# Mutating a nanobody against a Vibrio phosphatase-domain protein

The target was a phosphotyrosine protein phosphatase I domain-containing protein from Vibrio.

Target sequence: MDVTPIKVLFVCVKKGVRAAIAKAIVEQKSNGMIQATCSGFEPGPTPPVIIEELSNVLDVSITSESKTVFQYKKNDEDFDYVVTLCDKVSHEQCHMFIECVDVVCSHVPNRLHWTIPNLANALELTGNERTLFVKKVVEQINLKVMQLLEIVEAKKLKEPASY

Starting nanobody sequence: QVQLVESGGGLVQAGGSLRLSCAASGRTSGILNMGWFRQAPGKEREFVAVVQVSTGRTDYAHSVKGRFTISRDNAKNTVYLQMNSLKPEDTAVYYCAVAAVQRDGWVYFYWGQGTQVTVSS

Computed backbone of the complex, before any changes:
């Protein structure tokens, strides 16, 4: 296996919870192939109840503190992929968000845009309904991470590097 | 804080044209992009067009591509939407929107009050 990991930046349209879930799943599943970083874009609270539900669904703690995409060094931060996470069916302005990320990260050669529900939608739910909603979002992210792993593997096979 | 004022809406016959304007004021130095959304009665607000301030790059909803043109006045924080070949399904309240970076490093989305566009057949 190549000892140089593929660097991926996950960017939520919000404070970074969905990006942190993606990072956690990638780190569990990539066997060191991917080095993931998470970031946010629009400010907002991270309700503790959602963090607790995530801890019950995942084997790792999810922290809510993240940097914005603008707090990384622009041209000095070297990413192979940038991946946006945004909820196209609800109240997130995905087109404006994606346009901003594409400009800020214009030096990143691979840009992907994922439609992932906003976890804040679970706040109106209780008990099993909330837990099922959170599990569903995590599974959607897991599916996208598995697809990303396939893309990354295919890209490594196409590189002209010897060895 | 960014304030947005739309103008130029009105009643027009199918096949006609309208030009919408949106003037941004207040703390405009952090504006990243400016765009238009619309909301028809009983429907969700939907994307129409966006222009990136730093590059001039534009994007459009599929339903309006080729008919609508977004543009920006370089000297002013004003964005325009030229709407040609209007159809009854373009009837909606049109909202100007801005994404702007503030001092805390986060992006905020700002919205205008909306301007009504009505396309009669």
């Amino acid at each position: 296996m190549d000892v140089t990991p593929i660097k991926v930046l996950f960017v939520c349209v919000k404070k970074g919870v969905r990006a942190a879930i993606a990072k956690a799943i990638v780190e569990q599943k990539s066997n060191g192939m991917i080095q993931a970083t998470c970031s946010g874009f629009e400010p907002g609270p991270t309700p503790p109840v959602i963090i607790e539900e995530l801890s019950n669904v995942l084997d790792v703690s999810i922290t809510s503190e993240s940097k914005t995409v603008f707090q990384y060094k622009k041209n000095d931060e070297d990413f192979d992929y940038v991946v946006t996470l945004c909820d196209k069916v609800s109240h997130e302005q995905c087109h404006m968000f994606i346009e901003c990320v594409d400009v800020v990260c214009s030096h990143v050669p691979n840009r992907l845009h994922w439609t992932i529900p906003n976890l804040a939608n679970a706040l109106e739910l209780t008990g099993n309904e909330r837990t099922l909603f959170v599990k569903k979002v995590v599974e959607q992210i897991n599916l996208k991470v598995m697809q990303l792993l396939e893309i990354v593997e295919a890209k490594k096979l196409k590189e002209p590097a010897s060895y | 804080q960014v304030q947005l004022v739309e103008s130029g809406g009105g009643l027009v016959q199918a096949g006609g044209s309208l030009r919408l304007s949106c003037a941004a004021s207040g703390r405009t130095s952090g504006i990243l992009n400016m765009g238009w959304f619309r909301q028809a009665p009983g429907k969700e607000r939907e994307f129409v067009a966006v222009v990136q301030v730093s590059t001039g790059r534009t994007d459009y909803a599929h339903s309006v591509k080729g008919r609508f043109t977004i543009s920006r006045d370089n000297a002013k924080n004003t964005v325009y939407l030229q709407m040609n070949s209007l159809k009854p399904e373009d009837t909606a309240v049109y909202y100007c929107a801005v994404a702007a970076v503030q001092r805390d490093g986060w992006v905020y989305f700002y919205w205008g009050q909306g301007t009504q566009v009505t396309v009669s057949s």

Residues are numbered sequentially along each chain, not by an antibody scheme. Every structure and binding outcome here is a computer prediction rather than a measurement.

The nanobody's CDR3 lay across the target's Gly40 to Pro43 stretch and reached Thr68 and Phe70. CDR1, CDR2 and the framework met a helical target surface bearing Met96, Glu99 and Val103. Each variant was built from, and compared with, the best design so far.

## A97K and W106A

In CDR3, Ala97 touched target Met96, while Trp106 spread over target Lys15, Gly40 to Pro43, and Thr68. The predicted result was a large loss of binding, with no reliable bound arrangement. Removing the broad indole or putting a charge beside methionine could each explain it.

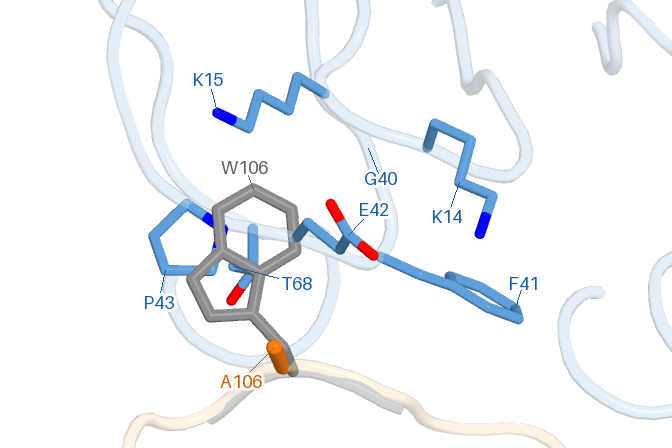
W106A near target Lys15, Phe41, Pro43 and Thr68, with the old side chain gray, the new one orange and target residues blue. Each close-up shows one of several predicted models, with close polar atoms joined by dashes; the text counts only contacts that most of the models share.

## V101T and F109L

CDR3's Val101 rested on target Phe70, and Phe109 on target Phe41, Glu42 and Gln93. The pair weakened predicted binding. Thr101 still met Phe70, but Leu109 traded the ring's partners for target Met96. Lost aromatic packing or threonine's polarity may have been responsible.

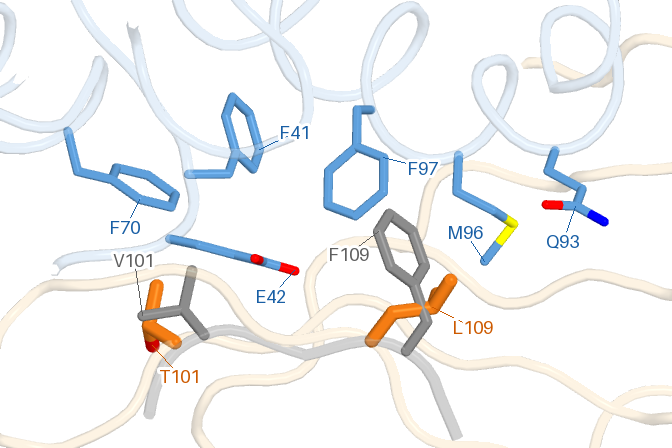
F109L and V101T with target Phe41, Glu42, Phe70, Gln93 and Met96.

## V50L and F109L

The same replacement of the ring against target Phe41 came with a mutation of CDR2's Val50, which grazed target Met96 and Glu99. Together, they appeared to disfavor modelled binding strongly. No convincing complex formed, perhaps because Leu50 crowded the helix.

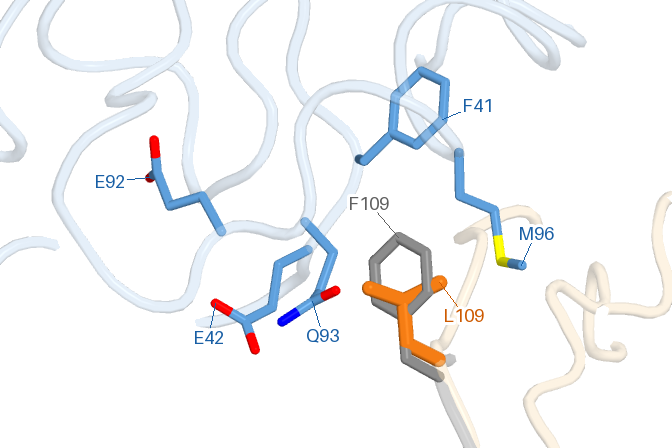
F109L with target Phe41, Glu42, Gln93 and Met96.

## T55S and R57I

In CDR2, Thr55 had no steady contact, while Arg57 formed a salt bridge with target Glu99. The mutations severely compromised predicted affinity and left the nanobody's placement uncertain. Isoleucine cannot pair with a carboxylate, a plausible cost, though serine may also have contributed.

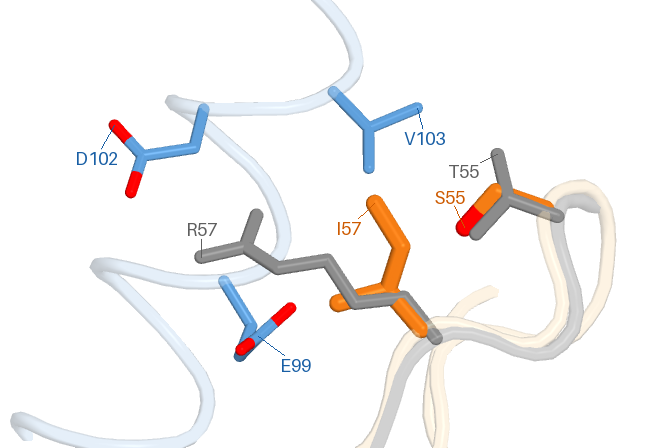
R57I and T55S laid onto the earlier design's pose, near target Glu99, Asp102 and Val103.

## T55I and V101A

Thr55, without a stable partner, grew more hydrophobic, while Val101, against target Phe70, shrank. The computed call was a large loss. No dependable structure emerged, but alanine may have been too short to cover Phe70.

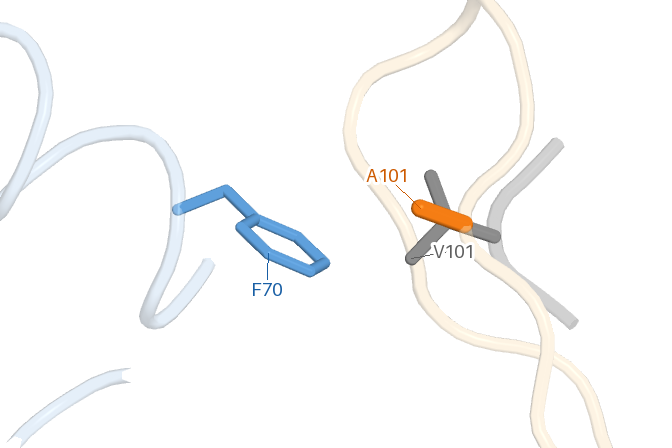
V101A beside target Phe70.

## L32I and M34I

In CDR1, Leu32 lay against target Phe70 and Cys100, and Met34 brushed target Met96. The mutations greatly weakened predicted binding, leaving the contacts unresolved. Isoleucine branches close to the backbone, so even these conservative swaps may have distorted the loop.

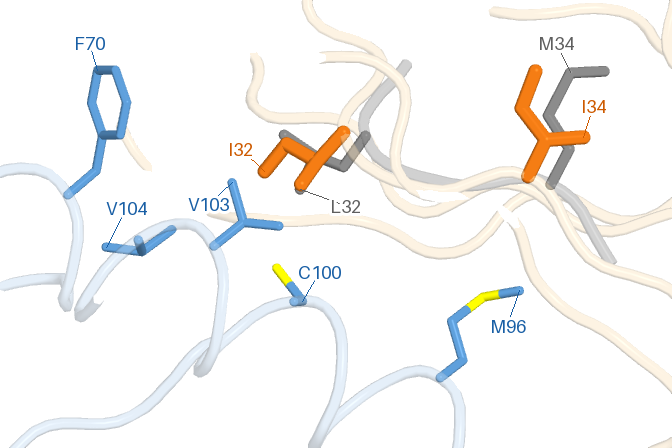
L32I and M34I with target Phe70, Met96 and Cys100.

## F109D

Aspartate replaced the CDR3 ring touching target Phe41, Glu42 and Gln93. Taken on its own, F109D appeared to disfavor predicted binding sharply. The nanobody found no clear position, probably because the mutation removed hydrophobic surface and brought a negative charge toward Glu42.

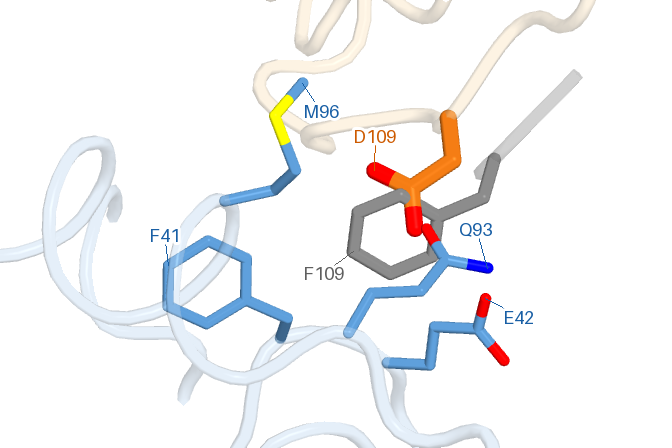
F109D with target Phe41, Glu42, Gln93 and Met96.

## V50Y

Val50, in light contact with target Met96 and Glu99, became tyrosine. The mutation badly compromised modelled affinity, and no trustworthy complex resulted. The space beside the helix was probably too tight for a ring.

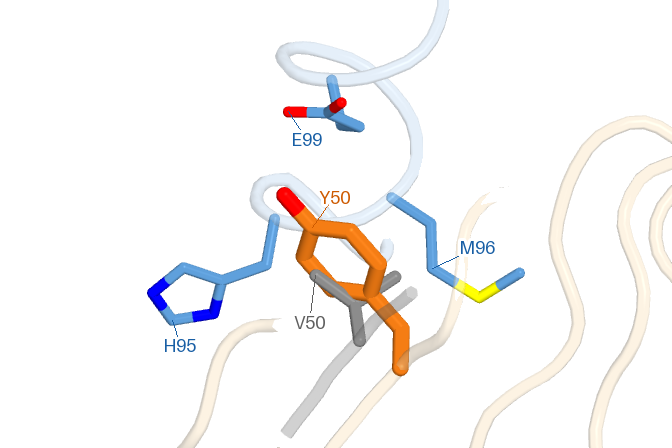
V50Y with target His95, Met96 and Glu99.

## Y108R

Tyr108 in CDR3 leaned on target Pro43. The binding prediction for Y108R was a gain, and it was carried forward. Arg108 kept the same partner, so contacts alone did not explain the improvement. Longer-range attraction to target Glu42 is one possibility.

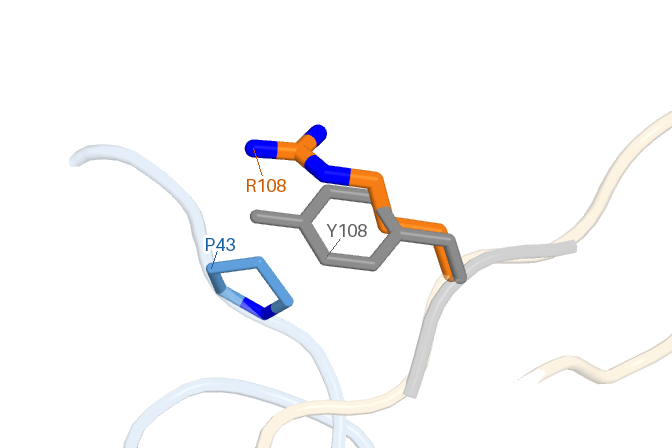
Y108R beside target Pro43.

## Q52H and V101L

CDR2's Gln52 touched target Val103 and hydrogen-bonded to the backbone of target Glu99, while Val101 met target Phe70. The pair strengthened predicted binding, and both were kept. His52 lay against Glu99 and Val103 without that hydrogen bond, and Leu101 stayed on Phe70. Either larger side chain may have fitted more snugly.

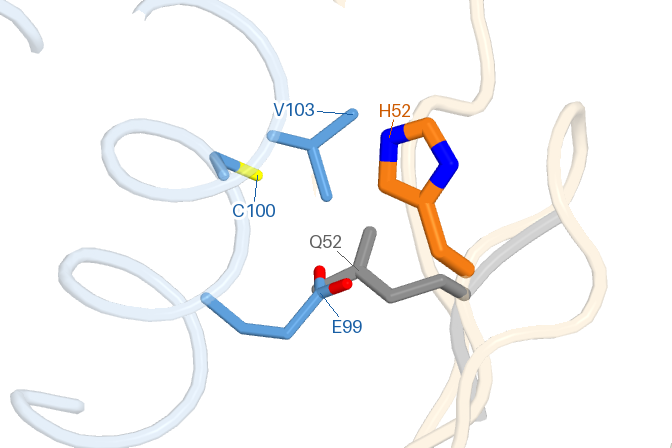
Q52H with target Glu99, Cys100 and Val103.

## F109L

Phe109 now contacted target Phe41, Glu42, Gln93 and Phe97. In isolation, F109L appeared to disfavor computed binding. Leucine kept Glu42 and Gln93 and reached target Met96, but lost both phenylalanines. This suggests that hydrophobicity alone could not replace a ring among aromatic neighbors.

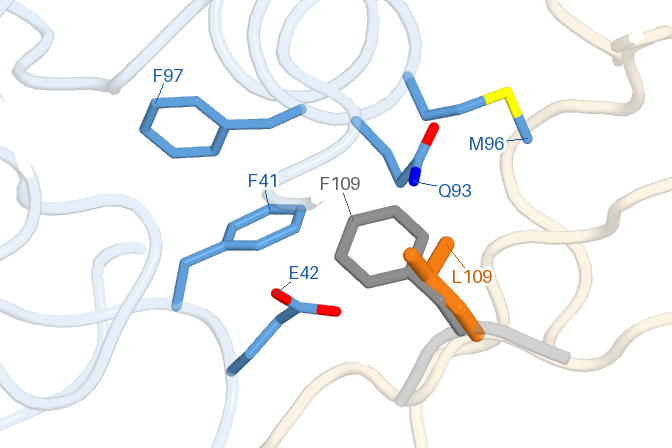
F109L with target Phe41, Glu42, Gln93, Met96 and Phe97.

## G35P and H52L

CDR1's Gly35 scarcely reached target Met96, and His52 sat against target Glu99 and Val103. These mutations heavily compromised predicted affinity, with no well-defined complex. Proline may have strained the backbone, or leucine may have suited the partly polar patch poorly.

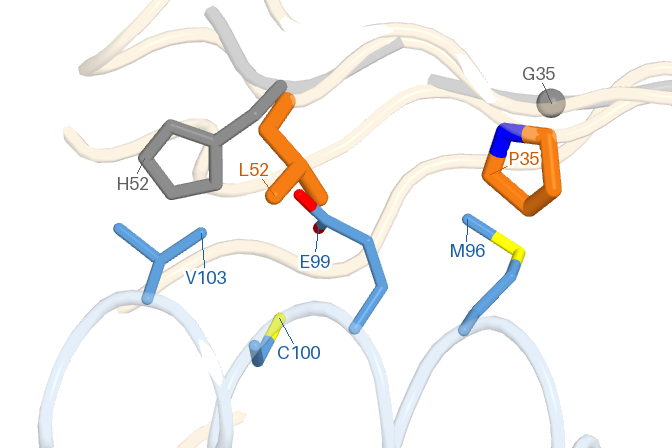
H52L and G35P laid onto the earlier design's pose, near target Met96, Glu99 and Val103.

## L32F and V50F

Phenylalanine replaced both Leu32, on target Phe70 and Cys100, and Val50, now against target Glu99. The modelled outcome was a large loss. The new contacts could not be established, but crowding at position 50 would agree with V50Y.

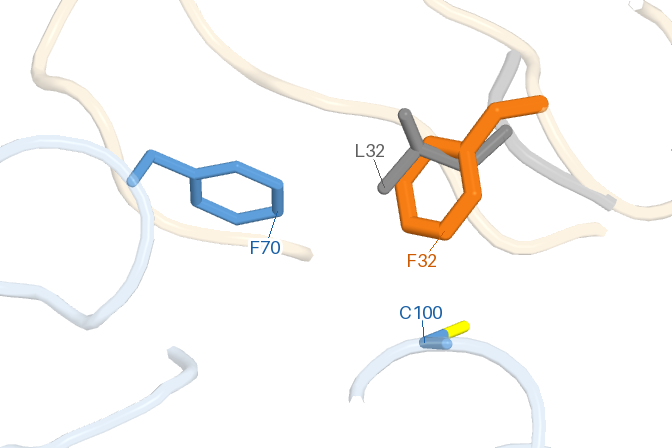
L32F with target Phe70 and Cys100.

## V107T

CDR3's Val107 touched target Phe41 and Phe70 and shared a backbone-to-backbone hydrogen bond with Phe41. V107T left predicted binding about unchanged and was not kept. Threonine lost Phe70 but preserved both interactions with Phe41, probably because its shape resembles valine's.

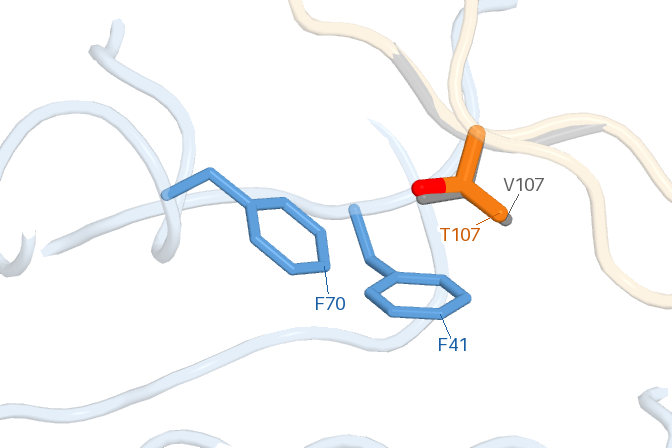
V107T with target Phe41 and Phe70.

## L32F and G35D

Leu32 bordered target Phe70 and Cys100, while Gly35 skimmed target Met96. Jointly, the mutations appeared to disfavor predicted binding strongly. Phe32 kept its partners, but Asp35 pressed on Met96 near negatively charged target Glu99. The nanobody's Asn33 lost its hydrogen bond to the Met96 backbone, and its Glu44 lost one to target His91. Charge repulsion and crowding were both plausible causes.

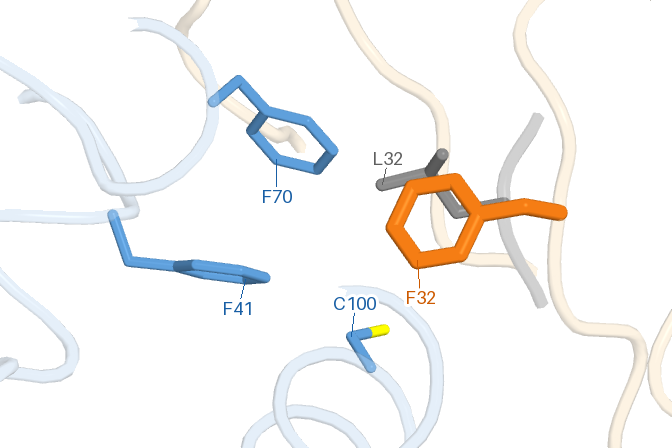
L32F with target Phe41, Phe70 and Cys100.

## A97I and G105W

In CDR3, Ala97 touched target Met96, and Gly105 offered only a backbone hydrogen bond to target Thr68. The mutations boosted predicted affinity, and both were carried forward. Ile97 added target Gln93, while Trp105 kept the hydrogen bond and covered target Phe70, Gln71 and Lys74. The nanobody's Val50 and Phe109 also gained contact with Met96. Extra buried surface from either mutation probably outweighed the losses, which included Phe109's contact with target Phe97.

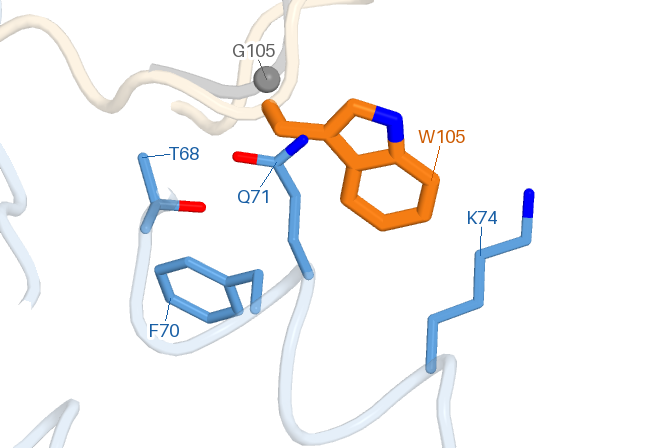
G105W with target Thr68, Phe70, Gln71 and Lys74.

## G35N and T55V

Gly35 and Thr55 made only glancing contact with target Met96 and Val103, respectively. The binding prediction was a large loss. Asn35 settled against Met96, while Val55 remained peripheral. The nanobody's Val50 lost target Met96 and Glu99, and its Ile97 lost target Gln93, although Arg57 regained its salt bridge to Glu99. A side chain at position 35 may have displaced its neighbors.

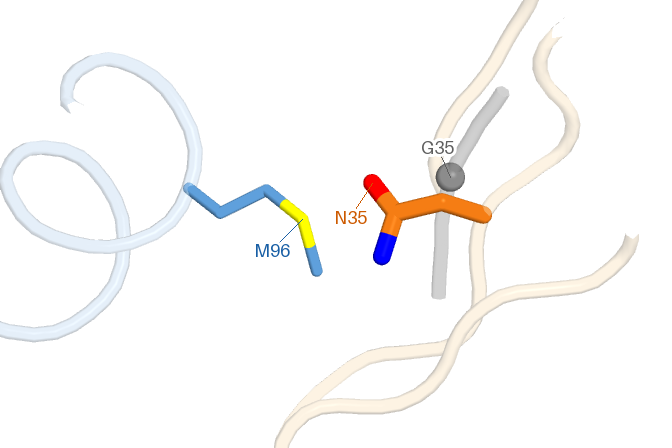
G35N beside target Met96.

## The resulting design

The overall best carried Q52H, A97I, V101L, G105W and Y108R. It was predicted to bind far better than the starting nanobody, with a confidently modelled interface.

Final sequence: QVQLVESGGGLVQAGGSLRLSCAASGRTSGILNMGWFRQAPGKEREFVAVVHVSTGRTDYAHSVKGRFTISRDNAKNTVYLQMNSLKPEDTAVYYCIVAALQRDWWVRFYWGQGTQVTVSS

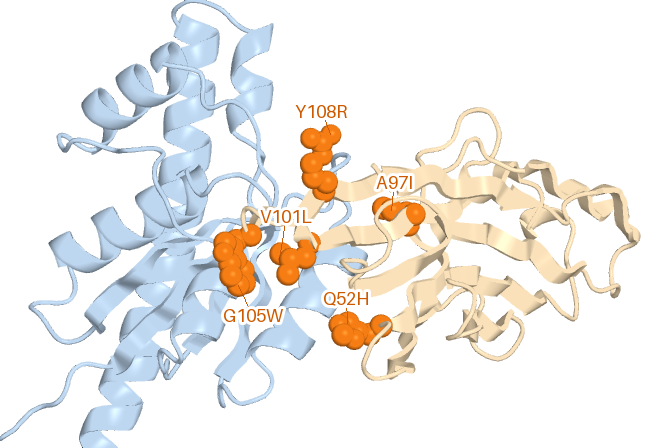
The final complex, with the target pale blue, the nanobody pale orange and the mutated side chains as orange spheres.

## What this target wants from a binder

The predictions favor a CDR3 that covers the target's Phe41 and Phe70 region with large side chains. In the nanobody, Phe109 had the clearest support for an aromatic ring, Trp106 made broad contact, and arginine outperformed tyrosine at 108. Position 107 supplied a backbone hydrogen bond with either valine or threonine. Ile97 with Trp105, and His52 with Leu101, were favored as pairs, so their individual contributions remain unknown.

Against the target's Met96 and Glu99 helix, the predictions favor keeping the nanobody's Leu32, hydrogen-bonding Asn33, and small Gly35 and Val50. Arg57 is worth retaining too, although it ended against target Val103 without its salt bridge.

They argue against bulk at nanobody position 50, removal of the ring at 109, and acidic residues near target Glu42 or Glu99. Replacing the nanobody's Leu32, Gly35 or Trp106 also looks risky, though each was changed only alongside another mutation.